Interviewer: The target is a beta-hydroxyacyl-ACP dehydratase from Planctomycetales: MPLPQLDRILSIEPGKSVRGAKSLSLAEDYLQDHFPRFPVMPGVLMLESLFQAGAWLLRVSDDFAKPLIELREAKGIKYQGFVAPGDRLEVELSIAKQEGDRFVLKGSGSIDGRTAVTGRLVLERVELATAREASGPYESYVREELRRQWRLLAPPPVA

The starting design is an 83-residue minibinder: DKDFDLSLFDGDNDRVAEVFSFKYGNYLYLLAFDIFKDGDKYSLQVFLRKNGGWYYLDAAENIDEDELLRIMKEKYDYFDKLR

Modelled complex:
Amino acid sequence: MPLPQLDRILSIEPGKSVRGAKSLSLAEDYLQDHFPRFPVMPGVLMLESLFQAGAWLLRVSDDFAKPLIELREAKGIKYQGFVAPGDRLEVELSIAKQEGDRFVLKGSGSIDGRTAVTGRLVLERVELATAREASGPYESYVREELRRQWRLLAPPPVA
Amino acid sequence: DKDFDLSLFDGDNDRVAEVFSFKYGNYLYLLAFDIFKDGDKYSLQVFLRKNGGWYYLDAAENIDEDELLRIMKEKYDYFDKLR
């Protein structure tokens, strides 16, 4: 079963910040399939939502020039309160620091205005690693697929 | 040598996490520690992200700080040595 994806991007300021949303009702199905005996929702699912939103921020910020984004570290991650299946997580990330292709993002997630998670993520733009076998055509395919996904997630353009 | 920061626990939370990455050729793995504090005792859940999914690896319950840090270092060193 694939990881639940973000439901939408609520707003984005390229080079600066992003807000996104994820309904955790589909996370109930993922929990049944991957963590059938877990007593509480694993924090990694909230962390995944933060990462996905941050990755979209970085992809849009360079117009998909280097669209492959890796999560390298998560630091200072604190959880607050309880998160239940059916809750709607709103995430927000901003770029705090950039060194070349390596970014530190400050992130938070909330449910009905109540903070559920905070912390910092280290994301990195990377080259497609299979340069000998698939660099040209495969990279173009991946970029095009990510642009299609973005059009489904993005807020309408400002008129 | 990797340091783990348990000072993240404060009066507002009893649960923190840390995540580290390891790259083996074209494969990226993330090792995640989900850490719960109850008084002077801790519980730990360990997850691995690979191939676009999260997998449960291990757990320990009701352990002291020294044991927590030992387990975290053991797991981290295992993946670090594989690089």
């Amino acid at each position: 079963m694939p990881l639940p994806q973000l439901d939408r991007i609520l707003s984005i300021e390229p080079g600066k910040s992003v807000r996104g949303a994820k309904s955790l009702s589909l996370a109930e199905d993922y929990l049944q399939d991957h963590f059938p005996r877990f007593p509480v929702m694993p924090g990694v699912l909230m962390l995944e939502s933060l990462f996905q939103a941050g990755a979209w921020l970085l992809r849009v910020s360079d117009d998909f020039a280097k669209p492959l984004i890796e999560l390298r570290e998560a630091k200072g991650i604190k959880y607050q309160g309880f998160v239940a299946p059916g809750d709607r997580l709103e995430v927000e990330l901003s770029i705090a620091k950039q060194e070349g292709d390596r970014f530190v993002l400050k992130g938070s997630g909330s449910i009905d205005g109540r903070t559920a998670v905070t912390g910092r993520l280290v994301l990195e733009r990377v080259e497609l690693a299979t340069a000998r076998e698939a660099s040209g055509p495969y990279e173009s395919y991946v970029r095009e697929e990510l642009r299609r996904q973005w059009r489904l997630l993005a807020p309408p353009p400002v008129a | 040598d990797k340091d783990f920061d348990l000072s993240l626990f404060d009066g507002d939370n009893d649960r923190v996490a840390e995540v580290f990455s390891f790259k083996y050729g074209n494969y990226l793995y993330l090792l995640a520690f989900d850490i719960f504090k109850d008084g002077d005792k801790y519980s730990l859940q360990v997850f691995l992200r690979k191939n676009g999914g999260w997998y449960y690896l291990d757990a320990a319950e009701n352990i002291d700080e020294d044991e927590l840090l030992r387990i975290m270092k053991e797991k981290y060193d295992y993946f670090d040595k594989l690089r």

What does the site look like?

Designer: The binder's first strand pairs with the target strand around I77 and Y79. Its sheet covers the target's hydrophobic F35, F38, P42 and V44, while binder R49 and W54 reach target E48. All structures and outcomes here are computed, not measured.

Interviewer: Does the A17S candidate hold the target as well as the start?

Designer: Even better, by prediction, so it becomes the parent, the design that further edits build on. Serine keeps alanine's backbone pairing with target I77 and adds a hydrogen bond to target Y79. That plausibly outweighs contacts lost farther along the strand.

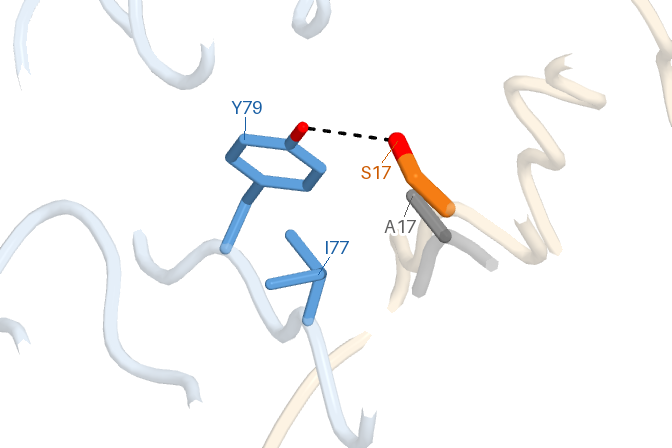
A17S beside target I77 and Y79, with the old side chain gray, the new one orange and target residues blue. Each close-up shows one of several predicted models, with close polar atoms joined by dashes; the text goes by what most predictions agree on, which may be fewer bonds.

Interviewer: True or false: R15Y would favor binding.

Designer: False; predicted binding is about the same, so the parent stays. Tyrosine trades a hydrogen bond to target M41's backbone for one to G43's and meets target F82. Backbone pairing with target Y79 persists, and may matter more than the side chain.

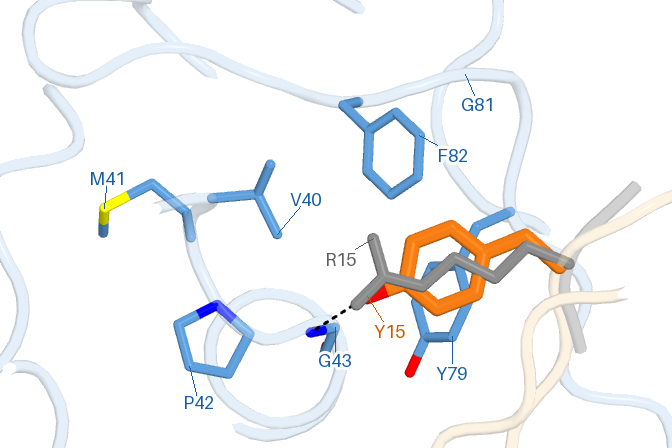
R15Y near target M41, G43, Y79 and F82.

Interviewer: F47W: keep or toss?

Designer: Either, as modelled binding hardly moves; the parent retains F47. Both rings rest on target P42 and V44, and tryptophan exchanges target F38 for L31, apparently an even trade.

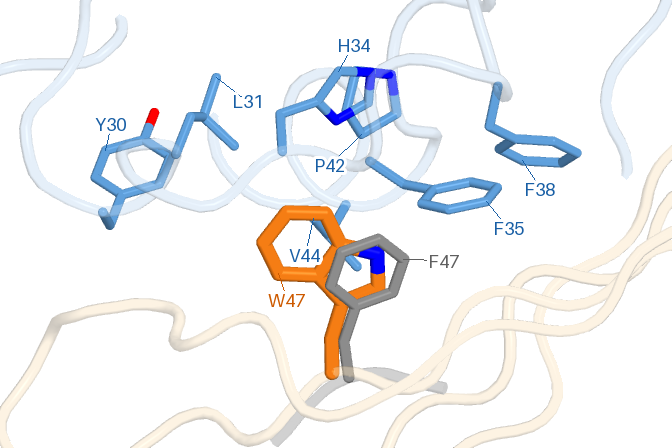
F47W among target L31, F38, P42 and V44.

Interviewer: Would L8N, A32K, D34E and G52K tighten or loosen the grip?

Designer: Loosen it greatly, the prediction says. In the parent, L8 lies against target G76 and K78, D34 bonds to target G43's backbone, and A32 grazes target V44. Lysine may fit poorly beside that valine, but this candidate cannot be placed reliably, so the cause stays open.

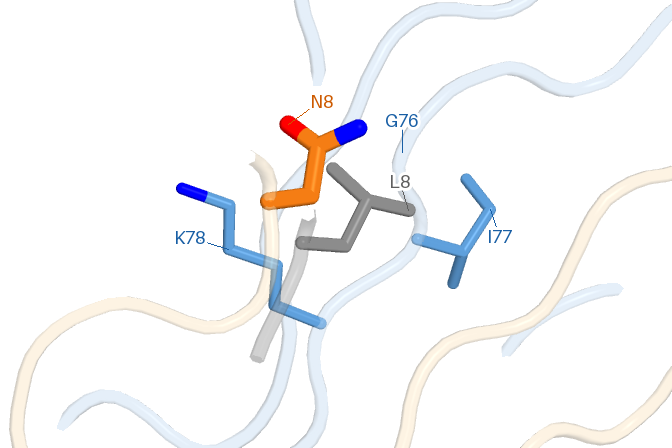
L8N beside target G76, I77 and K78.

Interviewer: With D14P, R15Y, G53E and Y56F, does the binder hold on as well?

Designer: No, it is predicted to hold less well. Binder E53 and F56 gain hydrogen bonds to target H34, so the contacts don't explain the decline. R15Y was neutral alone; proline might strain the binder's loop, but that edit isn't isolated.

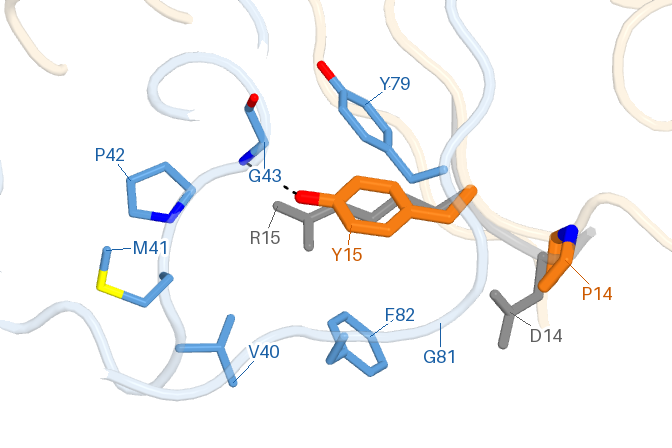
R15Y and D14P near target M41, G43, Y79 and F82.

Interviewer: True or false: R49N would favor binding.

Designer: False; it strongly disfavors computed binding. Arginine forms a salt bridge with target E48 and leans on target F51, whereas the short, neutral asparagine only brushes target L3. Binder W54 also loses packing against target L47 and E48. This spot seems to need reach and positive charge, and hydrogen bonds regained along the first strand don't compensate.

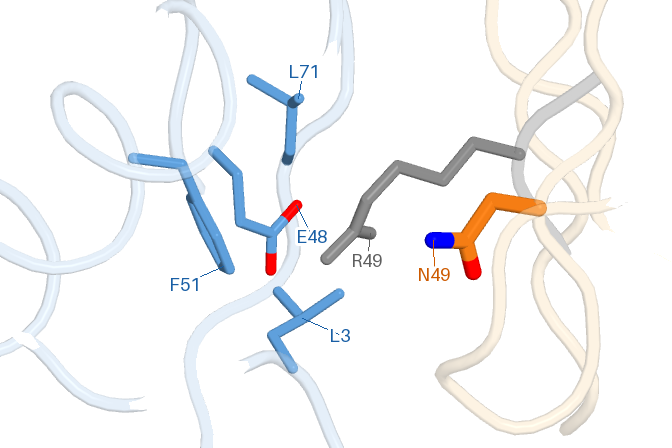
R49N with target L3, E48, F51 and L71.

Interviewer: L8I, D14S, R15F and N26Q: keep or toss?

Designer: Either; expected binding is similar, and the parent stands. Isoleucine covers target G76 and K78 as leucine does. Phenylalanine gives up the bond to target M41 but lies against target G43 and F82, preserving the strand pairing. The other edits sit at the fringe.

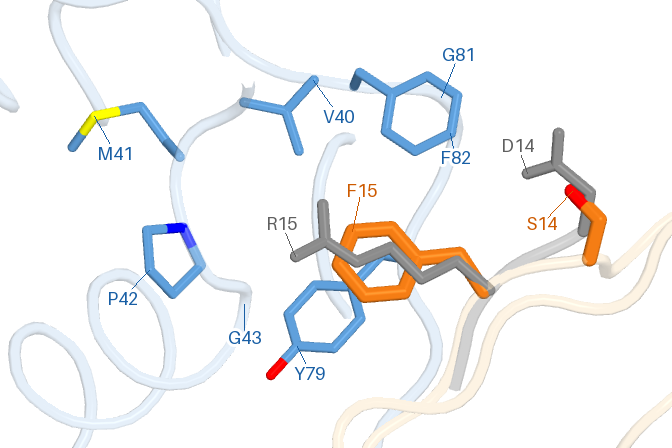
R15F and D14S near target G43, Y79 and F82.

Interviewer: Would D12L, V19A, F47G and R49Q tighten or loosen the grip?

Designer: Loosen it sharply in the model, and the binder shifts. Glycine removes the ring covering target F38, P42 and V44, while glutamine reduces the salt bridge with target E48 to a hydrogen bond. Both are plausible causes, though their shares can't be separated.

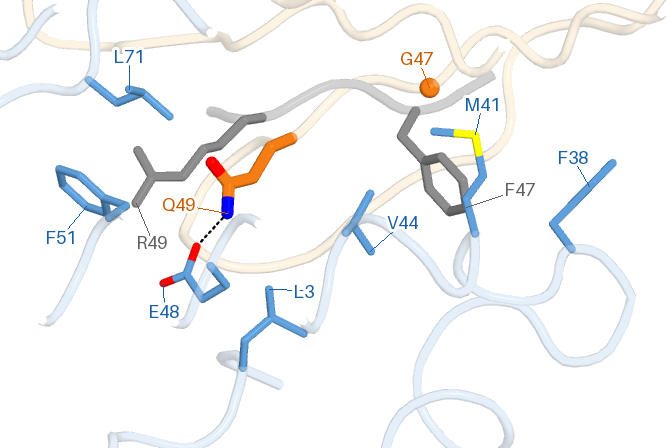
R49Q and F47G with target F38, V44, E48 and F51.

Interviewer: Does a candidate with D14E, L28K, L30V and Y55W hold on as well as the parent?

Designer: No, its predicted hold is far weaker, despite new salt bridges from binder E14 to target K78 and binder K28 to target E70. The shorter V30 scarcely reaches target L71, and W55 loses tyrosine's hydrogen bond and packing with target Q32. Perhaps the added charge pairs cannot repay that lost fit.

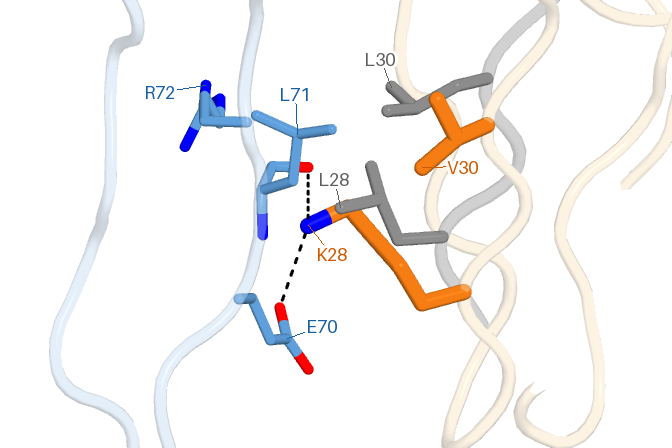
L28K and L30V beside target E70, L71 and R72.

Interviewer: True or false: R15Q, K23D, L28F and F36Y together would favor binding.

Designer: True, as predicted, and this candidate becomes the parent. K23D removes a positive charge close to target R72, against which binder F28 now rests. Binder Y36 keeps contact with target V40 and adds F38, while binder Q15 preserves the strand pairing. Less repulsion and broader packing may both help, but no single edit can be credited.

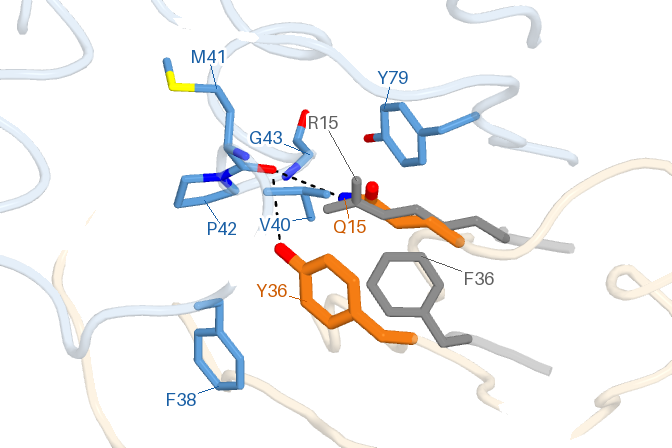
R15Q and F36Y with target F38, V40, M41 and Y79.

Interviewer: S21D: keep or toss?

Designer: Either; computed binding is essentially unaffected, so S21 stays. Serine only skims target R72. Aspartate sits near the like-charged target E73 at no evident cost, perhaps because water screens the pair.

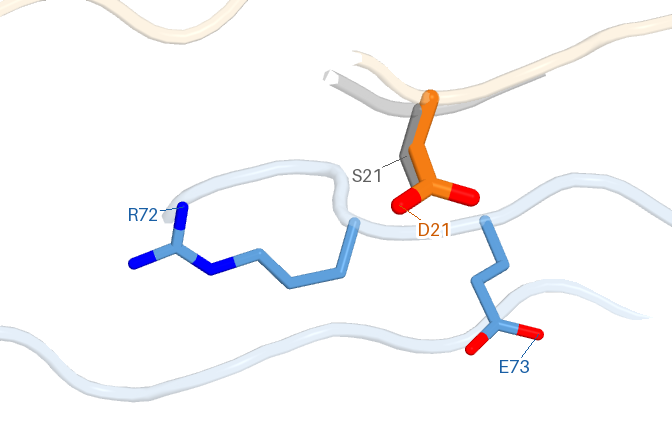
S21D beside target R72 and E73.

Interviewer: Would S21P tighten or loosen the grip?

Designer: Neither, going by the prediction. Proline makes only glancing contact with target R72 and E73. It cannot donate a backbone hydrogen bond, but the parent no longer pairs with the target here, so there is probably little to lose.

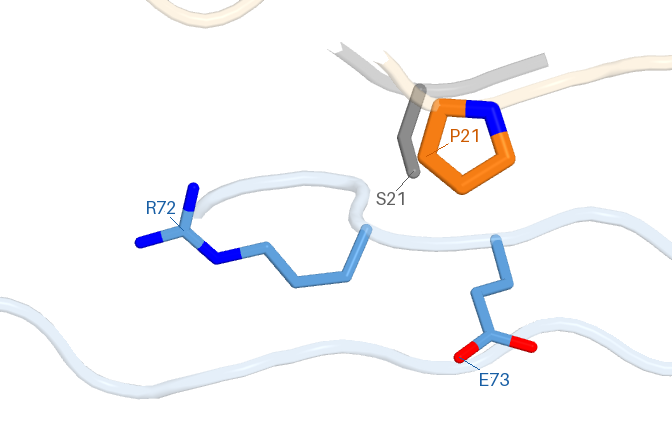
S21P beside target R72 and E73.

Interviewer: With L8M, Q15N, S17Y and F28Q, does it still hold as well?

Designer: No, the modelled hold is much weaker. Tyrosine loses serine's hydrogen bond to target Y79 and extends to target G43 and V44. The binder shifts, its D34 losing target G43 and its Y36 losing target F38 and V40. Crowding at position 17 is a reasonable guess, though the other edits may contribute.

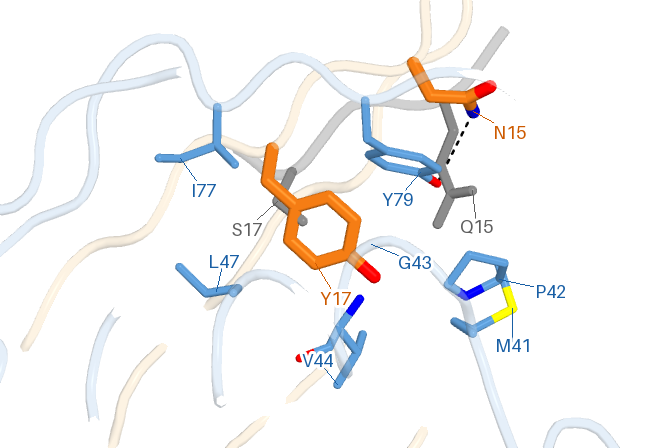
S17Y and Q15N among target G43, V44, I77 and Y79.

Interviewer: True or false: S17V, V19K, L44F and R49A would favor binding.

Designer: False; predicted binding is far worse, with no dependable placement to inspect. The edits remove the hydroxyl that bonds to target Y79 and the charge that pairs with target E48, and put lysine where valine meets target A74. Any of these could matter.

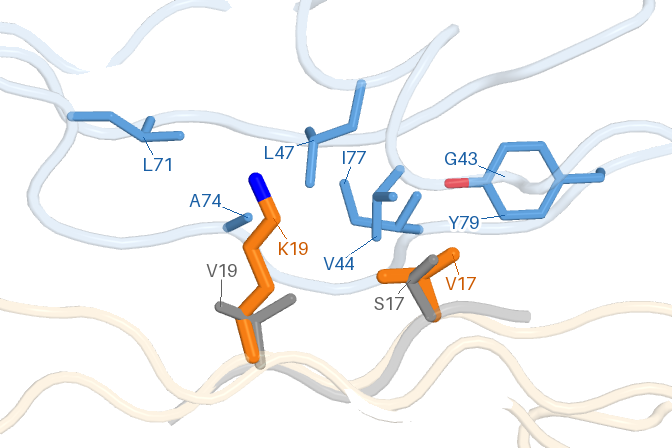
S17V and V19K laid onto the parent's pose, near target A74, I77 and Y79.

Interviewer: Q15Y: keep or toss?

Designer: Either; expected binding is level, and Q15 stays. Tyrosine again bonds to target G43's backbone and meets target F82, but binder Y36 leaves target F38 and V40 for F82. The gains and losses may cancel.

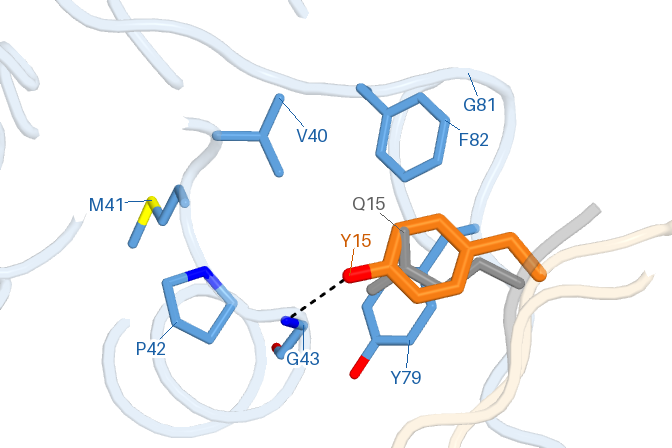
Q15Y near target V40, G43, Y79 and F82.

Interviewer: Would F47W tighten or loosen this parent's grip?

Designer: Neither, in the prediction. Both rings cover target F35, P42 and V44, so the extra bulk seems to add nothing.

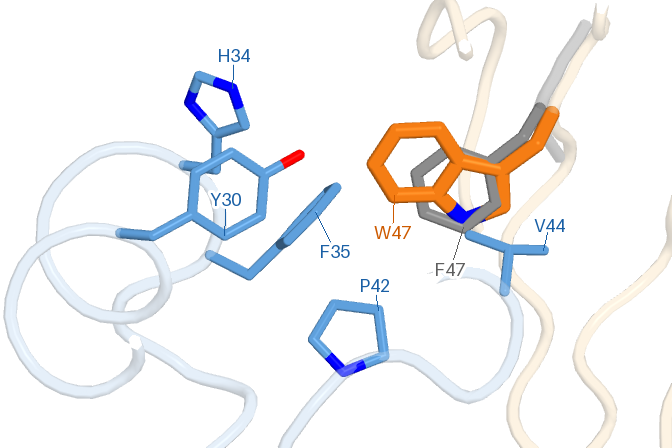
F47W among target F35, P42 and V44.

Interviewer: Which design comes out best overall?

Designer: The one carrying A17S, R15Q, K23D, L28F and F36Y. It is predicted to bind far better than the start, with a confidently modelled interface.

Its sequence is: DKDFDLSLFDGDNDQVSEVFSFDYGNYFYLLAFDIYKDGDKYSLQVFLRKNGGWYYLDAAENIDEDELLRIMKEKYDYFDKLR

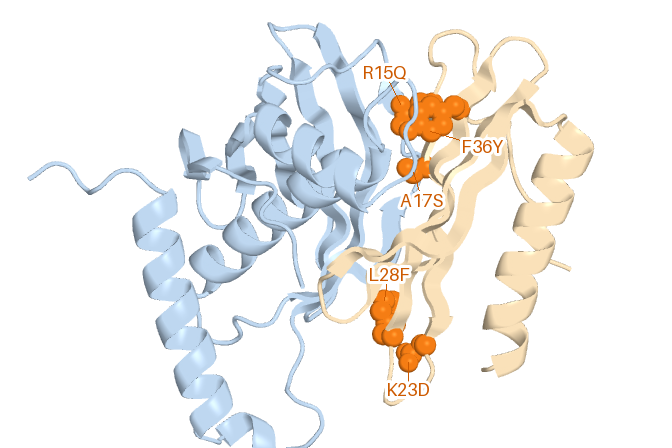
The final complex, with the target pale blue, the binder pale orange and side chains that differ from the start as orange spheres.

Interviewer: What does this target want from a binder?

Designer: The predictions favor a strand whose positions 15 and 17 pair with target Y79 and I77. Position 15 accepts varied side chains, while 17 does best with a small hydrogen-bonding serine. They favor arginine at 49 against target E48, with binder W54 alongside, and either phenylalanine or tryptophan at 47 over target P42 and V44.

The best design also has leucine at 30 against target L71, aspartate at 34 by target G43, tyrosine at 36 on target F38, and phenylalanine at 28 on target R72, with no positive charge at 23. Those preferences rest on combined edits and are less certain. Position 21 is tolerant.

The predictions argue against shortening R49 and, more tentatively, against stripping the ring from 47, crowding 17, or trading close packing for extra salt bridges.